Target, a DUF892 family protein from Mucilaginibacter: MKKKIPGTVHPHPTQWAPDKLTIFFTEHLNRIYCTRAHLAERMLEVVDNDNFKDLQQAIKDTINETEEQIARMDGVYALLEKRYSFENCTSVVAMLEDDFTAIQQQSNDEQLRDMSIILYLQDIEQIEKNSIQLLQLVANSHHQIGTFLHEHLNRIFNKRTLYNFIRAKYI

Starting design, a 65-residue minibinder: MKWLLKFMARRVVKKILEKDPDIPPELFKEYIEMAQEAFKEYLEELGGEGTLDEFYEYALEIIES

Structure prediction before any mutation:
Amino acid sequence: MKKKIPGTVHPHPTQWAPDKLTIFFTEHLNRIYCTRAHLAERMLEVVDNDNFKDLQQAIKDTINETEEQIARMDGVYALLEKRYSFENCTSVVAMLEDDFTAIQQQSNDEQLRDMSIILYLQDIEQIEKNSIQLLQLVANSHHQIGTFLHEHLNRIFNKRTLYNFIRAKYI
Amino acid sequence: MKWLLKFMARRVVKKILEKDPDIPPELFKEYIEMAQEAFKEYLEELGGEGTLDEFYEYALEIIES
Repeated sequence: MKKKIPGTVHPHPTQWAPDKLTIFFTEHLNRIYCTRAHLAERMLEVVDNDNFKDLQQAIKDTINETEEQIARMDGVYALLEKRYSFENCTSVVAMLEDDFTAIQQQSNDEQLRDMSIILYLQDIEQIEKNSIQLLQLVANSHHQIGTFLHEHLNRIFNKRTLYNFIRAKYI
Repeated sequence: MKWLLKFMARRVVKKILEKDPDIPPELFKEYIEMAQEAFKEYLEELGGEGTLDEFYEYALEIIES
């Protein structure tokens, strides 16, 4: 039996089957979604805390930016006909939870709080960059995936409001 | 994970409000219960005991805020 028309999902007997590539792509998309979700929820927990009052507006702006990015990713999942899953995000969550715990422990020391926030934001950014860069390497060998990433995913991450606000305090 | 339960609950509340912005409170709660049931197996795998109840309580908190 011959396989169907080009562009249709189909099993391959011995190589990187399209279903394995889709799983790999989806798993890295899930990692990025996980870091966005974690940032949104954890910033919501501190936005009205008196120890973060000096940062409150920057935190609100970051929540809004992050929710917009999550909404764009929801569109990506819809186009792929996939749902997010955090089943393979255990290590990412553990690191970000440790980072957030440090923020809370230092919340009454403005300078140490600020440095702890910077670490949290930098770790998130690095995790997201790593997944995007990996997906771009795969995309270089798969034209349709490369086009998809360019049109829908690479535009997500342009804003660093809280990071820039804190960094400006310390030049 | 409490942060993840809050995230999921917030997404459910948002989806309900997007489809019916004027939803009456009792029907709102009914839709949350439907989502709770639809996610039952996943929620129990995430956090074990009481995860379903925590999801519902977080959804109520989000509605009331």

The site has a helical face, where the target's Tyr33, Ala37, Ile70 and Val93 offer nonpolar surface among the acidic Glu41, Glu67 and Asp74, and a neighbouring loop from Arg83 to Glu87. The binder's first helix lies across it. All structures and binding outcomes here come from prediction, not measurement. Edited residues always belong to the binder, and the partners they touch belong to the target.

## Round 1: positions 3, 6 and 7

Trp3 lies against a patch including Cys34, Ala37, His38, Phe86 and Val93. Lys6 grazes Glu41, and Phe7 covers Tyr33, Ala37, Glu41 and Ile70. Would Trp3→Phe, Lys6→Thr and Phe7→His be a step backward?

Yes, predicted binding worsens. The binder shifts: Phe3 misses Cys34, Ala37 and Phe86, Thr6 has no steady partner, and His7 turns to hydrogen-bond with Glu41 and Tyr84. Lost nonpolar cover may be the cost, though no single edit can be blamed.

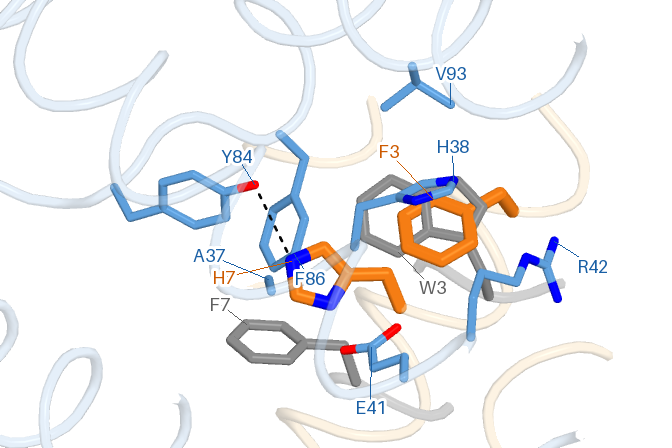
Trp3→Phe and Phe7→His near the target's Ala37, His38, Glu41 and Phe86, with old side chains gray, new ones orange and target residues blue. Each close-up shows one of several predicted models, with close polar atoms joined by dashes; the text counts only contacts that most of the models share.

## Round 2: position 11

Arg11 forms a salt bridge with Asp74. What is the expected effect of Arg11→His?

It is expected to enhance binding, and the edit is carried forward. His11 hydrogen-bonds to Tyr33 and Asp74, while the binder's Lys15 takes up a salt bridge with Asp74. The compact ring may fit between these partners better than a long, flexible arginine.

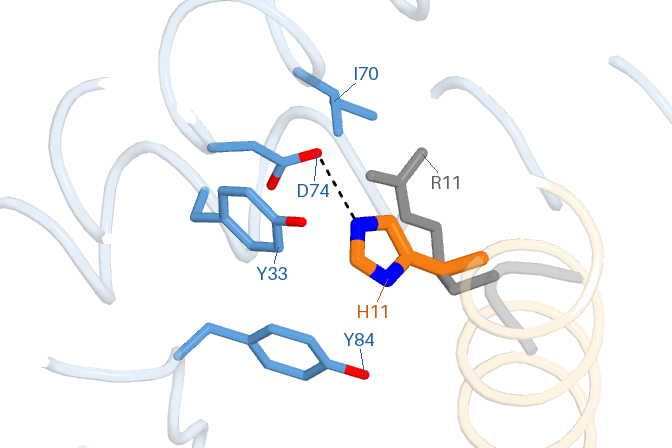
Arg11→His beside the target's Tyr33 and Asp74.

## Round 3: position 42

Tyr42, on the second helix, hydrogen-bonds to the backbone of Phe86. How does Tyr42→Met alter recognition of the target?

Predicted recognition improves, and Met42 joins the running best. It rests along Ser85, Phe86 and Glu87, and the binder's Phe39 gains Tyr84, although Trp3 and Phe7 lose some contact with the loop. A pliable side chain probably lets the second helix settle against that loop.

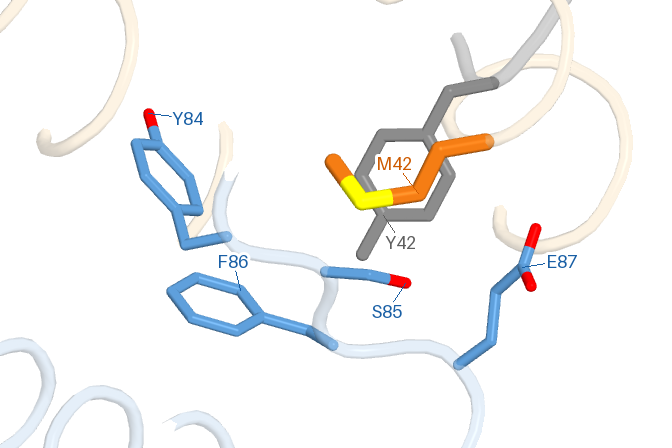
Tyr42→Met along the target's Tyr84, Ser85, Phe86 and Glu87.

## Round 4: position 4

Leu4 leans on Phe86. Is the Leu4→Glu variant a stronger binder?

No, it is predicted to be far weaker. Glu4 still touches Phe86, and Trp3 and Phe7 regain their loop contacts, but Phe39 loses Arg83 and Tyr84, and Met42 loses Ser85. The second helix's looser hold may explain the drop.

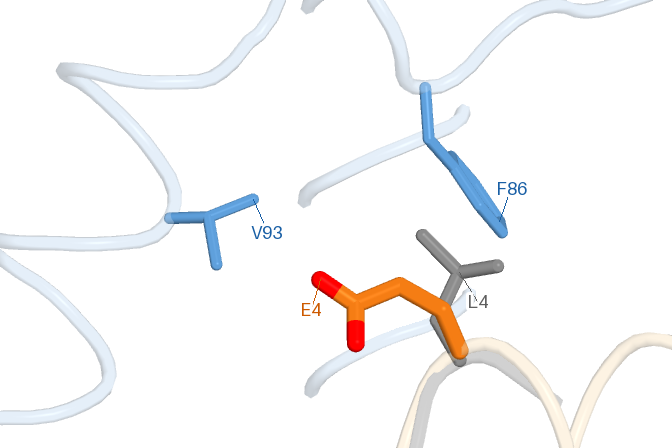
Leu4→Glu near the target's Phe86 and Val93.

## Round 5: positions 4, 6 and 10

Leu4 touches Phe86, Lys6 lies against Glu41, and Arg10 pairs with Glu41 and Glu67 while touching Leu44. Would Leu4→Ala, Lys6→Glu and Arg10→Thr set the binder back?

Yes, predicted binding worsens sharply, and no reliable bound arrangement emerges. Removing positive charges and adding a negative one opposite an acidic surface is a plausible cause.

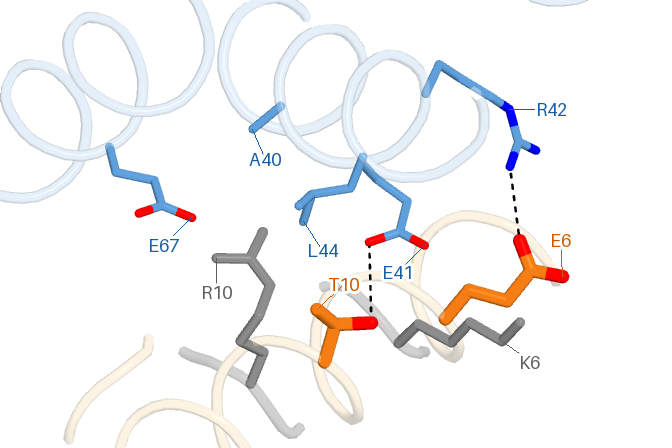
Arg10→Thr and Lys6→Glu near the target's Glu41, Leu44 and Glu67.

## Round 6: position 3

Trp3 contacts Ala37, His38, Glu41, Arg42 and Val93. What should Trp3→His do to binding?

It is expected to diminish it. His3 reaches only Arg42 and Glu97, though the binder's Met8 picks up Phe86. The smaller, more polar ring seems unable to fill the space that tryptophan occupies.

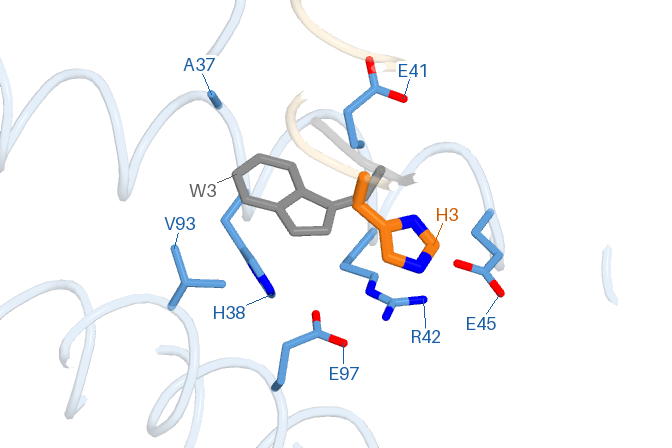
Trp3→His among the target's Ala37, His38, Arg42, Val93 and Glu97.

## Round 7: position 7

Phe7 sits among Tyr33, Ala37, Glu41, Ile70 and Phe86. How does Phe7→Leu change recognition?

Predicted recognition becomes much worse, with no dependable placement of the binder. Leucine is also hydrophobic, so the loss suggests a need for the ring's size and flat shape.

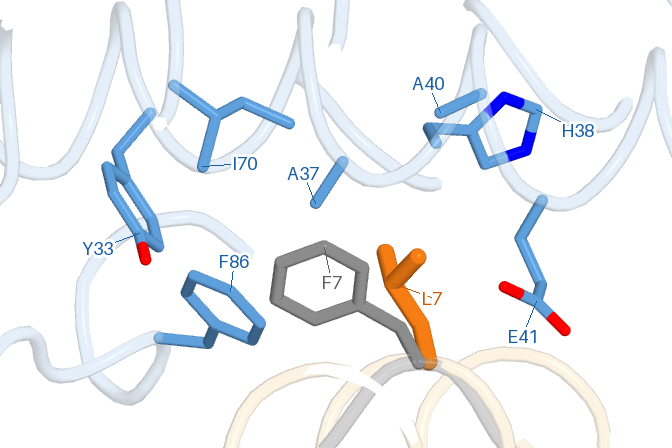
Phe7→Leu, laid onto the earlier design's pose, near the target's Tyr33, Ala37, Ile70 and Phe86.

## Round 8: positions 3, 6 and 38

Trp3 fills the patch around His38 and Val93, Lys6 touches Glu41, and Ala38 just brushes Arg83. Do Trp3→Arg, Lys6→Gly and Ala38→Gln make a stronger binder?

No, the prediction is far weaker, and the binder's position is uncertain. Arginine brings charge to a partly nonpolar patch and glycine tends to destabilise helices, so either could contribute.

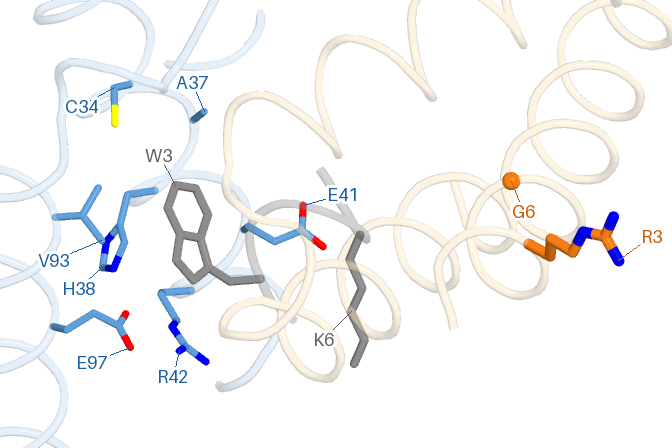
Trp3→Arg and Lys6→Gly, laid onto the earlier design's pose, near the target's His38, Glu41 and Val93.

## Round 9: position 7

Phe7 still spans the surface from Tyr33 and Ile70 to Phe86. Would Phe7→Ile be a step backward?

Yes, a large one in the prediction, which yields no trustworthy complex. Like leucine, isoleucine probably lacks the breadth and reach of an aromatic ring.

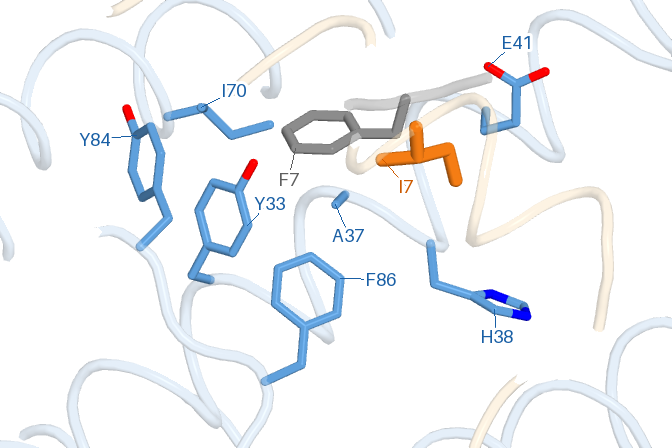
Phe7→Ile near the target's Tyr33, Ala37, Ile70 and Phe86.

## Round 10: positions 4, 10 and 39

Leu4 touches Phe86, Arg10 pairs with Glu41 and Glu67, and Phe39 rests on Arg83 and Tyr84. What is the expected effect of Leu4→Glu, Arg10→His and Phe39→Asn?

They are expected to enhance binding, and all three are carried forward. Glu4 keeps Phe86, His10 hydrogen-bonds to Glu41 while still touching Leu44, and Asn39 hydrogen-bonds to Arg83. Trp3 gains Cys34 and Phe86 but loses Arg42, and Phe7 trades Glu41 for Tyr84.

Leu4→Glu alone fared badly in round 4, so its effect appears to depend on its companions. Perhaps Asn39 holds the loop in an arrangement where Phe39 could not, but the credit belongs to the set.

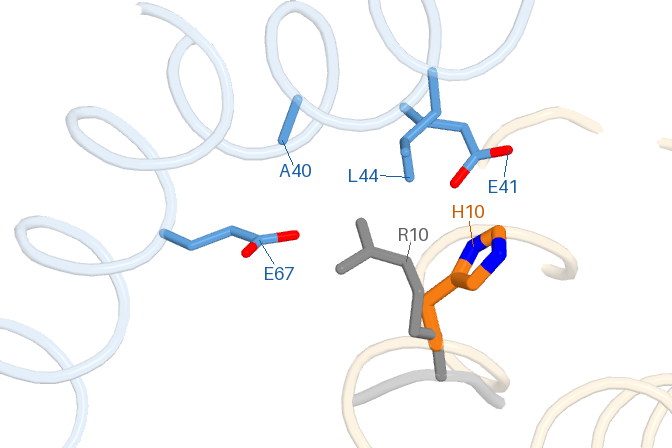
Arg10→His beside the target's Glu41, Leu44 and Glu67.

## Round 11: position 4

Glu4 now lies against Phe86. How does Glu4→Ile affect recognition?

Predicted recognition worsens greatly. Ile4 also touches Phe86, and the contacts do not explain the difference. A hydrophobic neighbour does not guarantee that a hydrophobic edit will help.

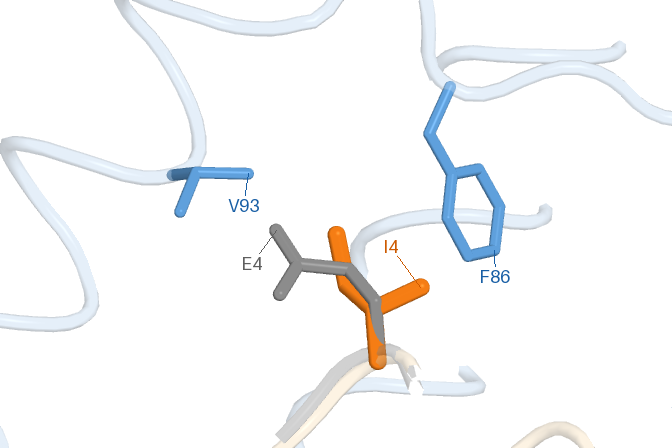
Glu4→Ile near the target's Phe86 and Val93.

## Round 12: position 15

Lys15 makes a salt bridge with Asp74. Is the Lys15→Leu variant a stronger binder?

No, it is predicted to bind about as well, and the running best keeps Lys15. Leu15 only skims Asp74, and Trp3 regains Arg42. The salt bridge seems dispensable, perhaps because His11 already engages Asp74.

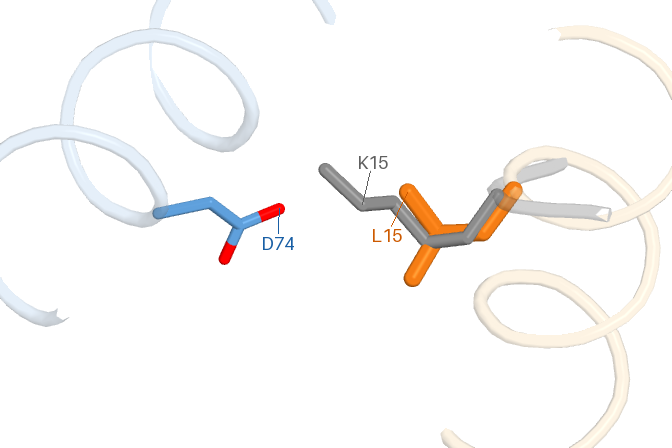
Lys15→Leu beside the target's Asp74.

## Round 13: positions 6, 7 and 11

Lys6 touches Glu41 and pairs with Glu45, Phe7 covers Tyr33, Ala37, Ile70, Tyr84 and Phe86, and His11 bonds to Tyr33 and Asp74. Would Lys6→Arg, Phe7→Met and His11→Leu lose ground?

Yes, predicted binding falls steeply, with no convincing docked position. Leucine cannot make histidine's hydrogen bonds, and losing the Phe7 ring may be enough by itself, judging from rounds 7 and 9.

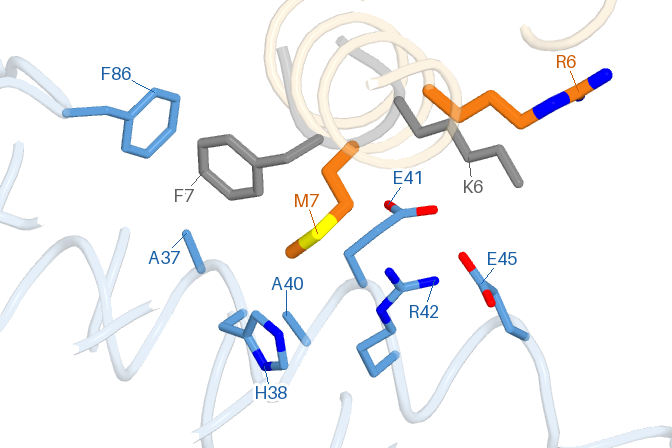
Phe7→Met and Lys6→Arg, laid onto the earlier design's pose, near the target's Ala37, Glu41, Glu45 and Phe86.

## Round 14: position 3

Trp3 contacts Cys34, Ala37, His38, Glu41, Phe86 and Val93. What effect is expected from Trp3→Met?

It is expected to diminish binding greatly, and the binder cannot be placed with confidence. Methionine is nonpolar but slender, so the patch probably needs tryptophan's broad, rigid face.

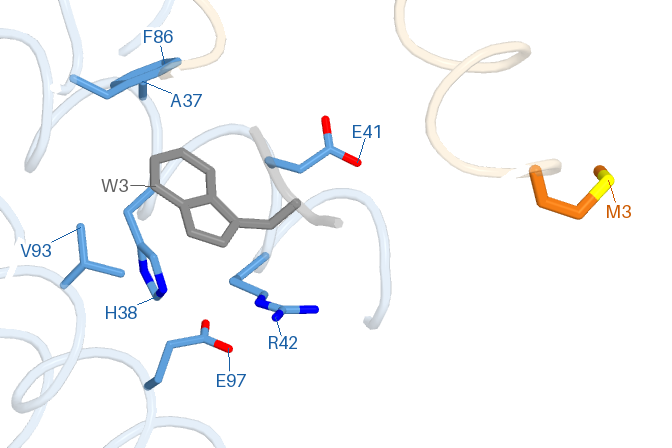
Trp3→Met, laid onto the earlier design's pose, near the target's Ala37, His38, Phe86 and Val93.

## Round 15: positions 10, 11 and 42

His10 bonds to Glu41, His11 bonds to Tyr33 and Asp74, and Met42 now rests on Tyr84. How do His10→Arg, His11→Arg and Met42→Pro alter recognition?

Predicted recognition worsens. Arg10 and Arg11 form salt bridges with Glu41 and Asp74, and Arg11 keeps the bond to Tyr33. However, Pro42 hardly reaches the loop, grazing Arg83, and the binder's Lys6, Met8 and Lys14 lose contacts. Proline may disturb the second helix, and the longer arginines may fit less snugly.

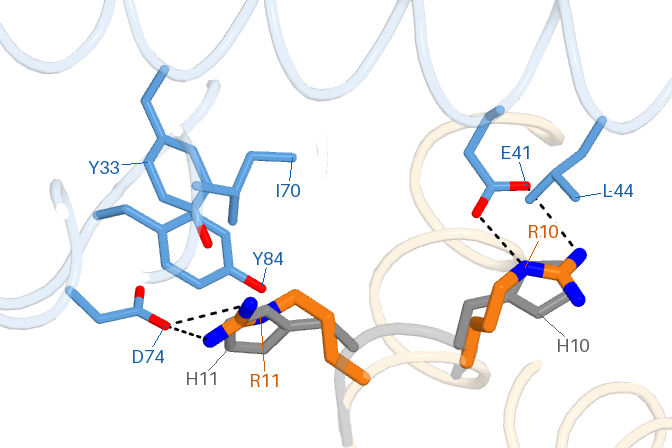
His11→Arg and His10→Arg near the target's Tyr33, Glu41, Leu44 and Asp74.

## Round 16: positions 4, 11 and 39

Glu4 touches Phe86, His11 links Tyr33 and Asp74, and Asn39 bonds to Arg83. Do Glu4→Ala, His11→Arg and Asn39→Leu give a stronger binder?

No, a much weaker one is predicted. Ala4 and Arg11 keep the same partners, but Leu39 finds no lasting contact and the binder shifts. Its Gly50 and Glu54 reach the loop, while Trp3 loses Glu41, Phe7 loses Tyr84 and Lys14 loses Glu67. The new contacts apparently fail to make up for the altered fit.

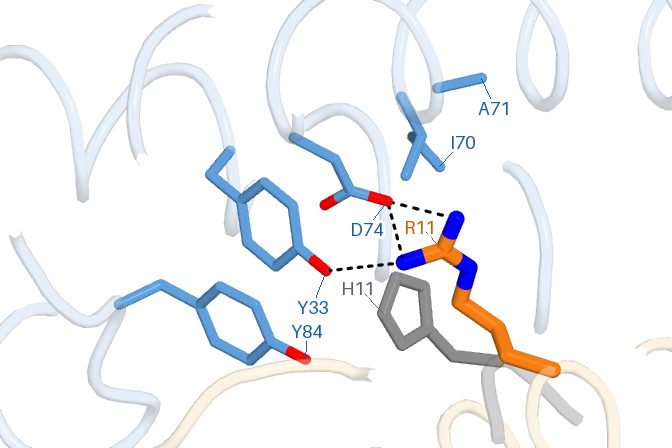
His11→Arg near the target's Tyr33, Ile70 and Asp74.

## Round 17: positions 4, 7 and 38

Glu4 and Phe7 both meet Phe86, with Phe7 extending to Tyr33 and Ile70, and Ala38's backbone hydrogen-bonds to Arg83. Would Glu4→Asp, Phe7→Leu and Ala38→Glu be a step backward?

Yes, predicted binding is far worse, and no bound geometry is credible. Phe7→Leu did the same alone in round 7, so little can be inferred about the other edits.

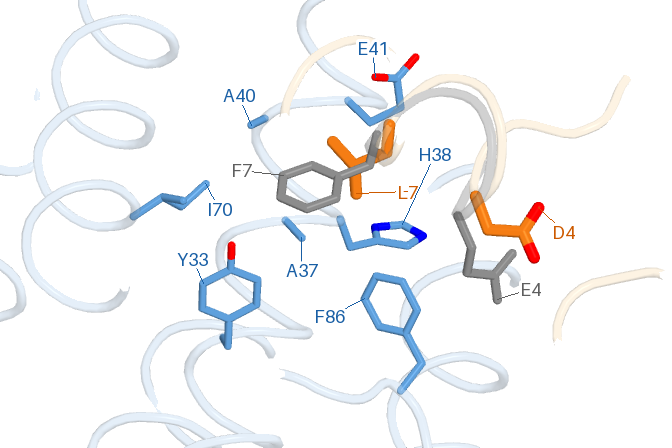
Phe7→Leu and Glu4→Asp, laid onto the earlier design's pose, near the target's Tyr33, Ala37, Ile70 and Phe86.

## Round 18: positions 6, 7 and 15

Lys6 pairs with Glu45, Phe7 lies between Tyr33, Ile70 and the loop, and Lys15 pairs with Asp74. What is the expected effect of Lys6→Arg, Phe7→Arg and Lys15→Arg?

They are expected to diminish binding severely. Arg6 pairs with Glu41, and Arg7 with Glu41 and Glu67, but Arg7 misses Ile70 and Tyr84. Arg15 has no stable partner, and His11 loses its bond to Asp74. Charge pairing seems a poor substitute for a well-seated ring.

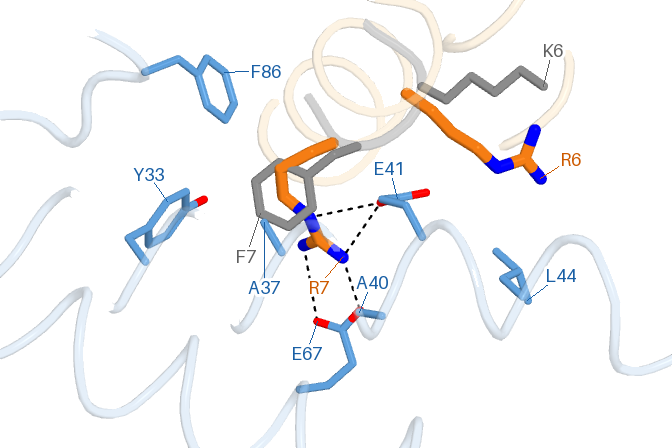
Phe7→Arg and Lys6→Arg near the target's Tyr33, Ala37, Glu41 and Glu67.

## What the predictions favor

The overall best is the round 10 design, carrying Leu4→Glu, Arg10→His, Arg11→His, Phe39→Asn and Tyr42→Met. It is predicted to bind far better than the start, with a confidently modelled interface.

Final design: MKWELKFMAHHVVKKILEKDPDIPPELFKEYIEMAQEANKEMLEELGGEGTLDEFYEYALEIIES

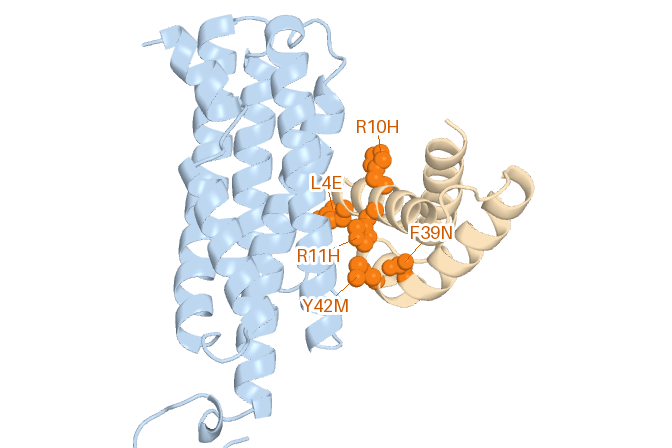
The whole final complex, with the target pale blue, the binder pale orange and side chains that differ from the start as orange spheres.

The predictions favor two aromatic anchors on the binder's first helix: Trp3 against the target's Cys34, Ala37, His38 and Val93, and Phe7 against its Tyr33, Ala37 and Ile70, with both reaching Phe86. Every variant replacing either fares worse.

Beside these anchors, they favor compact hydrogen-bonding side chains: His11 for the target's Tyr33 and Asp74, and His10, supported only as part of a set, for its Glu41. The binder's Lys6 and Lys14 complement the acidic surface, while Lys15's charge appears optional. Along the target's loop, flexible Met42 is preferred to tyrosine, and the polar pair Glu4 and Asn39 is favored in combination with His10.

The changes to avoid, by these predictions, are shrinking either anchor, trading a ring for extra salt bridges, and assuming that an edit at position 4 will behave the same way in every design.